# Antibody Fv mutations against a Staphylococcus S1C family serine protease

The target, a Staphylococcus S1C family serine protease (possibly one domain of it): MLAEELEKKGEIQYPNTGIGIKNVSDLLPYERNLLKVPEDVQNGIVVEKLKENGLGKKSGLKIGDVVVELDSKSIQNNLQYRQIIFNHRQDLKTLSAKIYREGKSQEIKIKLK

The starting Fv, numbered sequentially along each chain: VH: DVQLQESGPGLVKPSQSLSLTCSVTGYPISPFLMDNWIRQFPGNKLEWMGYILSNGEIYYNPSLKNRVSITRDTSKNQFFLKLNSVTAEDTARYYCTRIVLDDDYWGQGTLVTVSA VL: DIVMTQSQKFMSTSVGDRVSITCKASQNIRKYLAWYQQKPGQSPKLLIYSASTRHTGVPDRFTGSGSGTDFTLTINNMKSEDLADYFCQQLNSTPYTFGAGTKLELK

Folding the sequences together gives this model.
Amino acid sequence: MLAEELEKKGEIQYPNTGIGIKNVSDLLPYERNLLKVPEDVQNGIVVEKLKENGLGKKSGLKIGDVVVELDSKSIQNNLQYRQIIFNHRQDLKTLSAKIYREGKSQEIKIKLK
Amino acid sequence: DVQLQESGPGLVKPSQSLSLTCSVTGYPISPFLMDNWIRQFPGNKLEWMGYILSNGEIYYNPSLKNRVSITRDTSKNQFFLKLNSVTAEDTARYYCTRIVLDDDYWGQGTLVTVSA
Amino acid sequence: DIVMTQSQKFMSTSVGDRVSITCKASQNIRKYLAWYQQKPGQSPKLLIYSASTRHTGVPDRFTGSGSGTDFTLTINNMKSEDLADYFCQQLNSTPYTFGAGTKLELK
């Protein structure tokens, strides 16, 4: 069940970042080439969707960004990514992320409020 | 609400060219898309005909023996199929598709009959 | 070209059964295999991509498995609405070839 479905049911309070994600491990070969995913990056998440006025876009994320580290933790998949976001549901602190964009690494700070 | 719609003539004479348009609505142009043409023959066999990627990269199925071209008009959110020198063996239902990462969209298909 | 073989052209089944449809690739396609369902008069509908990942909205009675050259689509607790043609497609390398399809029918 997607975190968005749980929020709709009112069961879990989850920060709304406006970031849609896909696992790097689910990328097709042509998608990896198009996104310039480094060969040694086999795990992580890809930013698939960004709400126009969402926190993800305001934080400087772009569609196609590959997130490999969040809050100093390595990201293997979308579940681990969501767990880290969920763990900050109360303090809503800005999280440091390591990303790849067009094959180059950089740091992005993701706001949760 | 993403929708794809094929359009073009349903009857083509042998040796002429088949030209189809795929019109896409409800989805903005993305830097991460693959637009495809796929046809389905009588008897239900599917053949992938080729793609055009968001970066302009094109690939044609060699089975079409260089008779195919695929082009795009990004300003109208449309892409096109041209198939030259058609024969009765090109009679099929022609589908356009768009893949955007894990989203997969198909048109309803258009029947093209090649007959004298 | 990578040949995708669905050795069973027709399968007879009953409501409630577990059904397994196979697809073999002529060379290693890793996990880059999709499964499509097609009902009469409709376009193919994506069920499974990357061998085992369900597309959004696909019931969990549909599962995909396999890697390399041997792939299986399993339908648990077969329902009457699952009667359709099923196609595999490889997306490892161009041209992105399809299997010839498997038609599910009631006994």

All structures and binding effects described here come from computation, not measurement.

## H:p.Leu101Ile

H: and L: mark the antibody's heavy and light chains, and unprefixed residues are the target's. H:Leu101, in CDR-H3, packs against Glu31 and Glu48 and makes a backbone hydrogen bond to Lys22. With isoleucine, computed binding is about level, so the starting design remains the incumbent.

H:Ile101 touches Lys22 and Glu48 but loses the hydrogen bond. H:Asp102 gains a salt bridge to Lys22 while H:Asp103 loses one to Lys49, and these changes may cancel out.

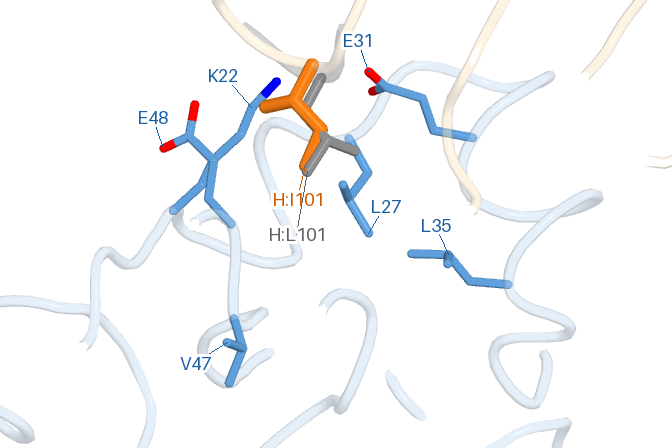
H:p.Leu101Ile near Lys22, Glu31 and Glu48, with the old side chain gray, the new one orange and target residues blue. Each close-up shows one of several predicted models, with close polar atoms joined by dashes; the description keeps to bonds found in a majority of the models.

## L:p.Tyr32His/L:p.Ser50Thr

L:Tyr32, in CDR-L1, rests on Leu28 and Pro29, while L:Ser50, in CDR-L2, hydrogen-bonds to the backbone of Asp26. The modelled interaction gets stronger, and this pair joins the incumbent.

The smaller histidine ring keeps both contacts, and L:Thr50 packs against Asp26. H:Asp102 gains a salt bridge to Lys22 and H:Asp103 is no longer close to the like-charged Glu48, though L:Lys31 loses its bonds to Ser25 and Asp26. Better charge pairing may help, but this variant cannot separate the two mutations.

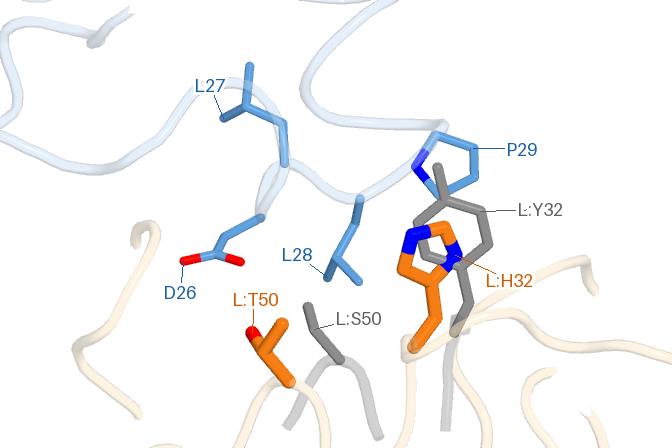
L:p.Tyr32His/L:p.Ser50Thr beside Asp26, Leu28 and Pro29.

## H:p.Leu53Arg

H:Leu53, in CDR-H2, lies against the helical residues Tyr30 and Leu34. Arginine here makes the design far less likely to bind, by the model. The complex cannot be placed reliably, so the new contacts are unknown. A long, charged side chain probably suits this hydrophobic patch poorly.

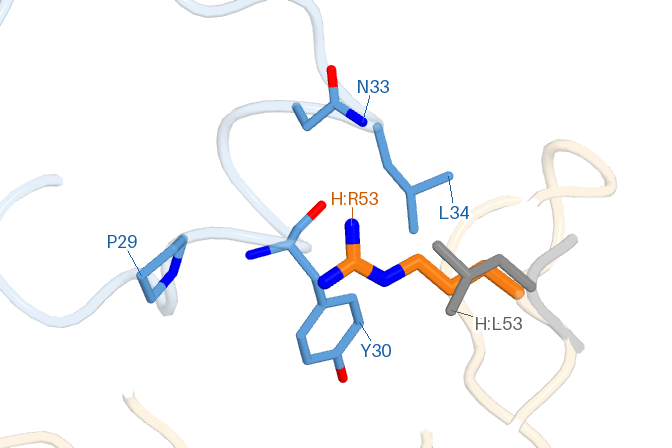
H:p.Leu53Arg laid onto the earlier design's pose, near Tyr30 and Leu34.

## H:p.Leu53Ala

The same leucine, still covering Tyr30 and Leu34 in the incumbent, becomes alanine. Computed binding goes down. H:Ala53 only grazes Leu34 and no longer reaches Tyr30, suggesting that the position needs nonpolar bulk as well as a lack of charge.

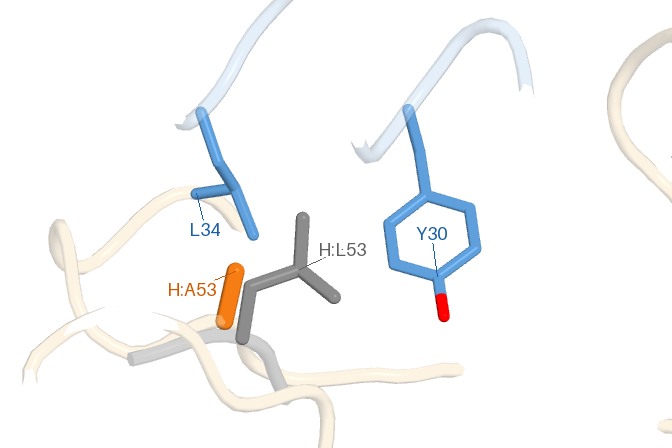
H:p.Leu53Ala with Tyr30 and Leu34.

## H:p.Leu101Phe

In the incumbent, H:Leu101 contacts Glu31 and Glu48. The phenylalanine variant ranks higher in the model and is carried forward.

The ring keeps Glu48 and trades Glu31 for Leu35 and Val46. It likely fills a hydrophobic recess between helix and strand that neither leucine nor isoleucine fully reaches.

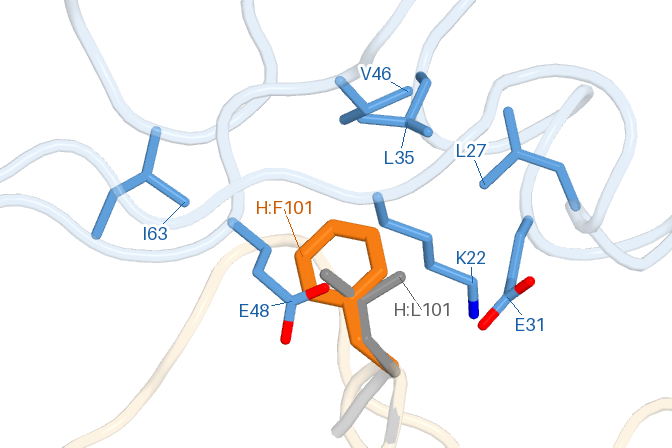
H:p.Leu101Phe among Glu31, Leu35, Val46 and Glu48.

## H:p.Asn55Leu/L:p.Thr50Glu

H:Asn55, in CDR-H2, touches Leu34, and L:Thr50 touches Asp26. The double variant scores far below the incumbent in predicted binding.

H:Leu55 finds no lasting contact, and nearby H:Glu57 loses a hydrogen bond to Asn33, although H:Phe101 picks up Leu27. L:Glu50 stays against Asp26, where two acids could repel. Either mutation, or both, may be responsible.

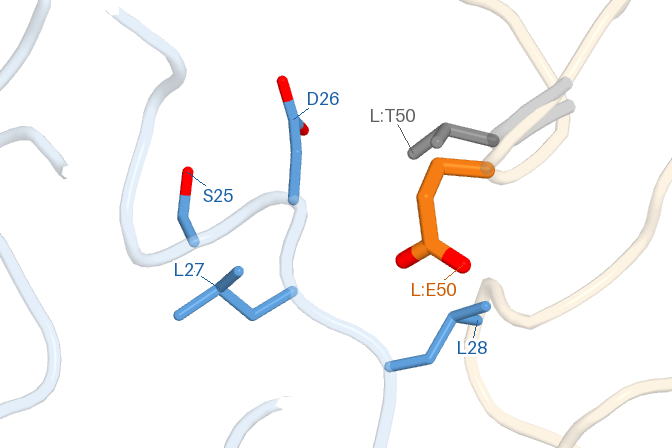
L:p.Thr50Glu beside Ser25, Asp26, Leu27 and Leu28.

## H:p.Leu53Asp/H:p.Asp102Glu

H:Leu53 covers Tyr30 and Leu34, while H:Asp102 pairs with Lys22 and sits near the like-charged Glu48. With both replaced, the modelled interaction gets weaker.

H:Asp53 keeps only Leu34. The longer H:Glu102 switches its salt bridge to Lys49 and remains near Glu48. Losing Tyr30 echoes the alanine variant, but the cost cannot be assigned to one mutation.

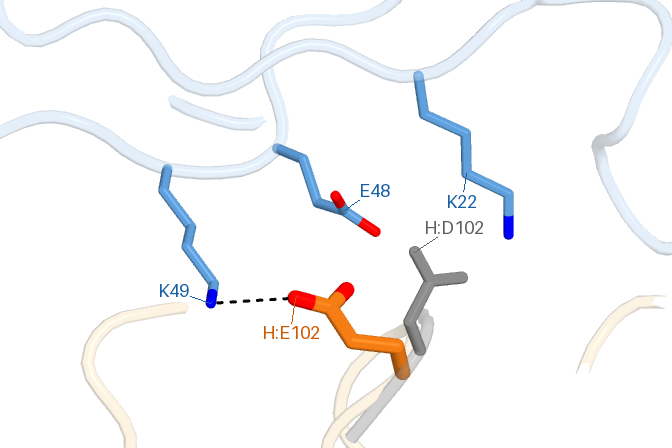
H:p.Asp102Glu with Lys22, Glu48 and Lys49.

## H:p.Met34Phe

H:Met34, in CDR-H1, packs against Tyr30. Phenylalanine ranks lower for predicted binding.

The Tyr30 contact survives, but H:Asp102 swaps Lys22 for Lys49 and L:His32 loses Pro29. A rigid ring may nudge the whole interface where flexible methionine can adapt.

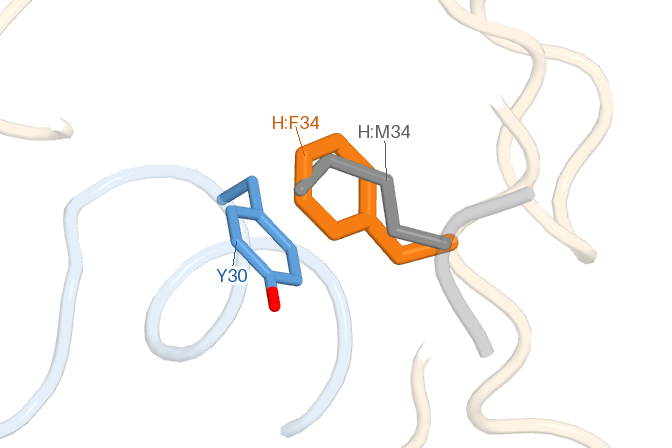
H:p.Met34Phe next to Tyr30.

## L:p.Thr50Ser

L:Thr50, which rests against Asp26, reverts to serine. Computed binding hardly moves, and the incumbent keeps threonine.

L:Ser50 makes no consistent contact and L:His32 loses Pro29, so neither contact seems essential by itself. This also hints that histidine supplied more of the earlier paired gain, although H:Phe101 has since changed the background.

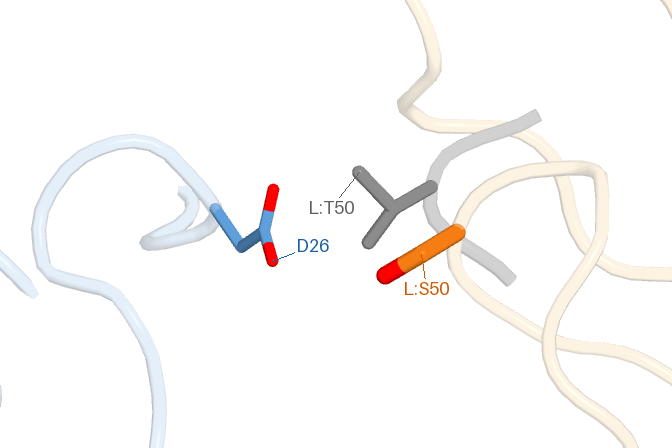
L:p.Thr50Ser next to Asp26.

## L:p.Leu91Ile

L:Leu91, in CDR-L3, sits against Leu28. By the model, the isoleucine variant is less likely to bind.

It still touches Leu28, while L:His32 loses Pro29. That loss was tolerated in the serine reversion, so the contacts give no full explanation. Branching closer to the backbone may make a poorer fit.

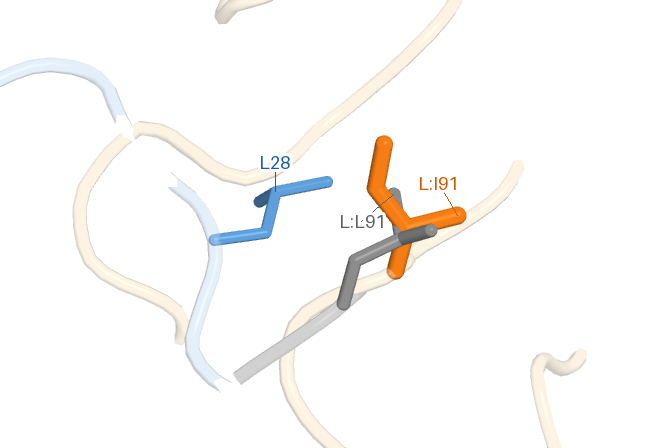
L:p.Leu91Ile against Leu28.

## H:p.Asn55Ile

H:Asn55, in contact with Leu34, is now mutated alone. Computed binding goes down with isoleucine.

The Leu34 contact persists, leaving the cause unclear. Asparagine may support a loop shape that a branched hydrophobic residue disfavors, which would also fit the earlier variant carrying leucine here.

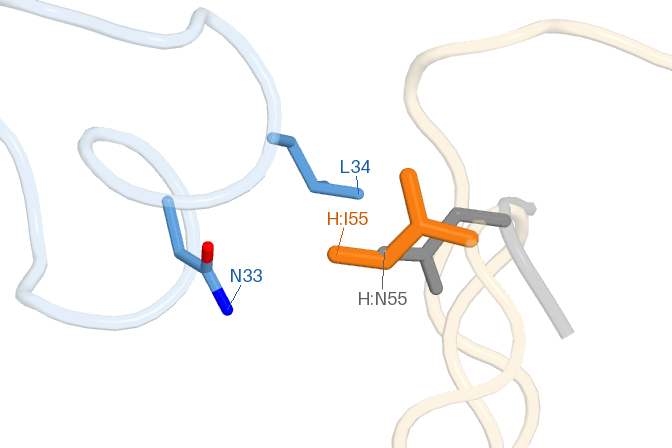
H:p.Asn55Ile near Asn33 and Leu34.

## H:p.Ile58Thr/L:p.Asn92Asp

H:Ile58, in CDR-H2, has no regular partner on the target, and L:Asn92, in CDR-L3, only brushes Pro29. The pair ranks about even with the incumbent in the model and is not kept. The replacements are just as peripheral, which probably explains the indifference.

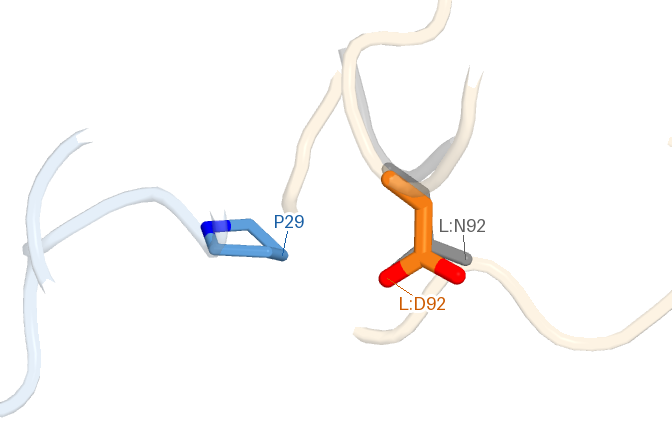
L:p.Asn92Asp near Pro29.

## H:p.Ile99Thr

H:Ile99, in CDR-H3, makes only glancing contact with Tyr30. Threonine leaves the modelled interaction essentially unchanged, and the incumbent stands. It brushes Tyr30 in the same way, so little seems to depend on hydrophobicity here.

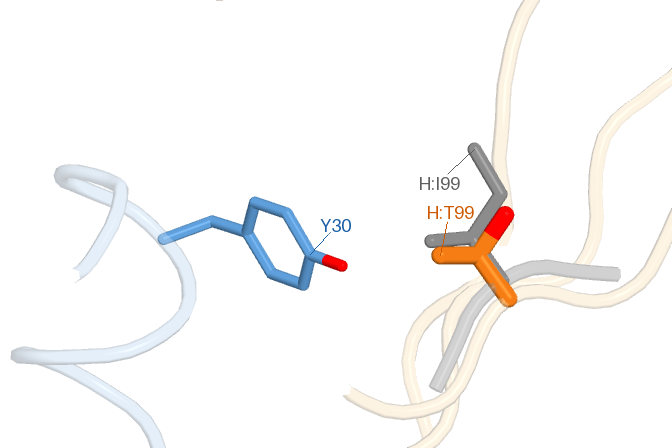
H:p.Ile99Thr near Tyr30.

## L:p.His32Ile

L:His32 spans Leu28 and Pro29. With isoleucine, the design scores below the incumbent in predicted binding.

Only the Leu28 contact remains. Tyrosine and histidine can both reach the two residues, so a flat ring probably matches this surface better than a branched aliphatic group.

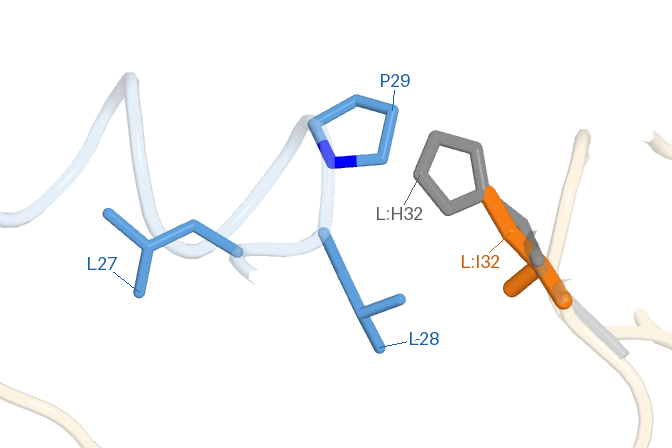
L:p.His32Ile beside Leu27, Leu28 and Pro29.

## H:p.Phe32Val

H:Phe32, in CDR-H1, has a broad footprint across Leu34, Leu35, Ile63 and Gly64. With valine, computed binding goes up, and this variant becomes the incumbent.

H:Val32 touches Glu31 and Leu35, and its neighbor H:Pro31 takes over Ile63. H:Phe101 adds Leu27, and H:Asp102 gains a backbone hydrogen bond to Glu48. Removing the bulky ring probably lets the heavy-chain loops settle closer, a reminder that one residue's broad footprint need not help the whole interface.

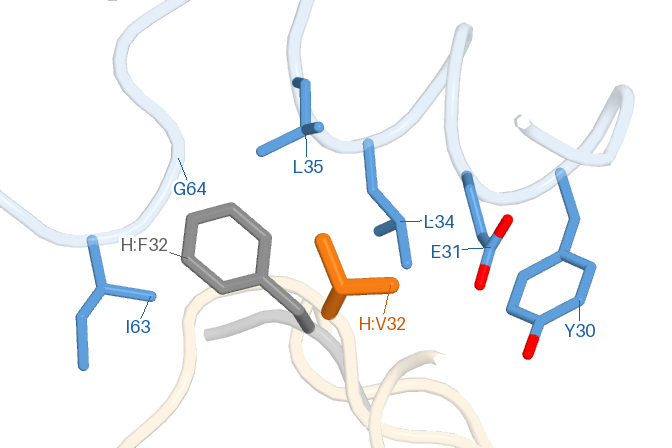
H:p.Phe32Val among Glu31, Leu34, Leu35, Ile63 and Gly64.

## L:p.Asn92Asp

L:Asn92, still just skimming Pro29, is mutated on its own in the new incumbent. Predicted binding stays about the same, so asparagine is retained. Aspartate skims Pro29 too, and its charge apparently meets nothing that attracts or repels it much.

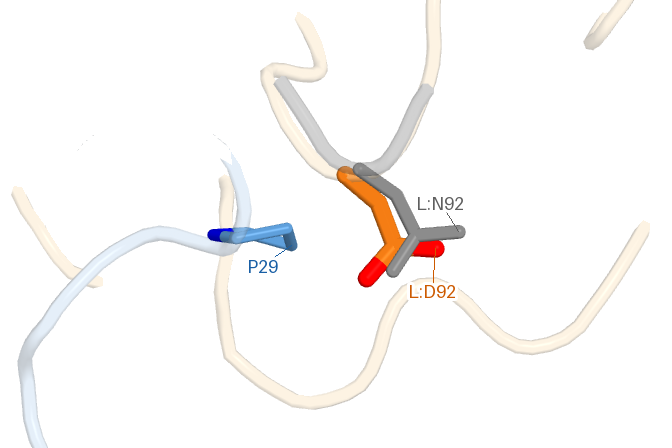
L:p.Asn92Asp shown with Pro29.

## H:p.Asp103Gly

H:Asp103, in CDR-H3, forms a salt bridge with Lys49. The modelled interaction gets weaker with glycine.

H:Gly103 holds no stable contact, and H:Asp102 loses both its packing and its salt bridge with Lys22. H:Val32 shifts from Glu31 to Leu34, while H:Phe101 adds Glu31 and Ile63. The extra packing apparently cannot replace two charge pairs, and glycine may also loosen the loop.

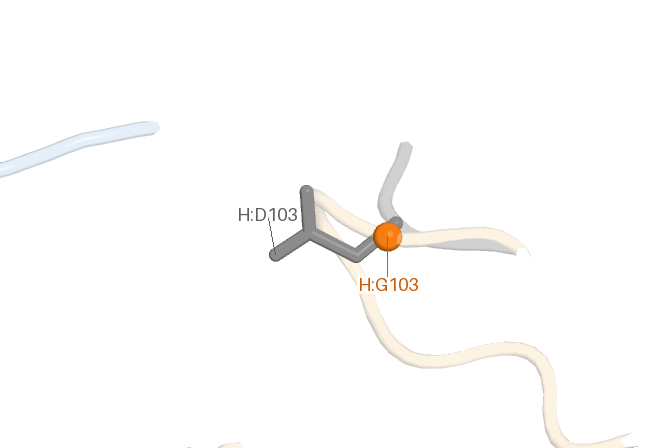
H:p.Asp103Gly, with the old binder laid onto the new pose and no target residue close enough to draw.

## The resulting design and what the target wants

The best design overall carries H:p.Phe32Val/H:p.Leu101Phe/L:p.Tyr32His/L:p.Ser50Thr. It scores far above the starting Fv in predicted binding, and its interface is modelled with confidence.

Its sequence: VH: DVQLQESGPGLVKPSQSLSLTCSVTGYPISPVLMDNWIRQFPGNKLEWMGYILSNGEIYYNPSLKNRVSITRDTSKNQFFLKLNSVTAEDTARYYCTRIVFDDDYWGQGTLVTVSA VL: DIVMTQSQKFMSTSVGDRVSITCKASQNIRKHLAWYQQKPGQSPKLLIYTASTRHTGVPDRFTGSGSGTDFTLTINNMKSEDLADYFCQQLNSTPYTFGAGTKLELK

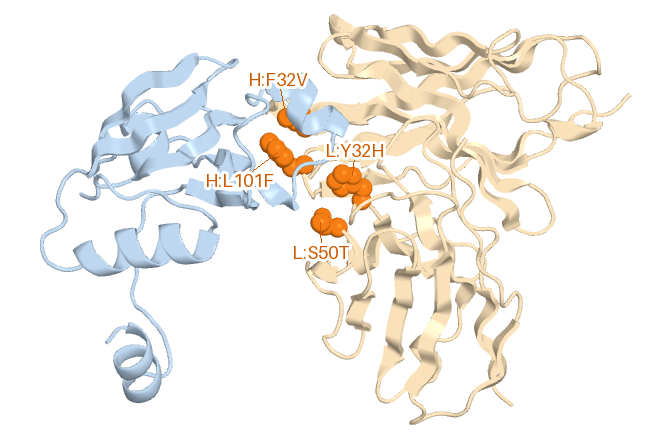
The final complex, with the target pale blue, the binder pale orange and side chains that differ from the start as orange spheres.

The predictions favor well-fitted hydrophobic packing flanked by charge pairs. An aromatic H:Phe101 suits the surface formed by Leu27, Leu35, Val46 and Glu48, while the smaller H:Val32 leaves room for H:Pro31 to meet Ile63. Tyr30 and Leu34 are best served, among the residues tried, by nonpolar H:Leu53, flexible H:Met34 and polar H:Asn55. The acids H:Asp102 and H:Asp103 pair with Lys22 and Lys49.

On the light chain, the predictions favor a compact ring at L:His32 over Leu28 and Pro29, L:Leu91 against Leu28, and either threonine or serine facing Asp26 at L:50. The peripheral H:Ile58, H:Ile99 and L:Asn92 tolerate the substitutions tried.

The model argues against arginine or alanine in place of H:Leu53, phenylalanine in place of H:Met34, glycine in place of H:Asp103, and isoleucine in place of H:Asn55, L:His32 or L:Leu91. Acids at H:53 and L:50 also look risky, though each is tested only alongside another mutation.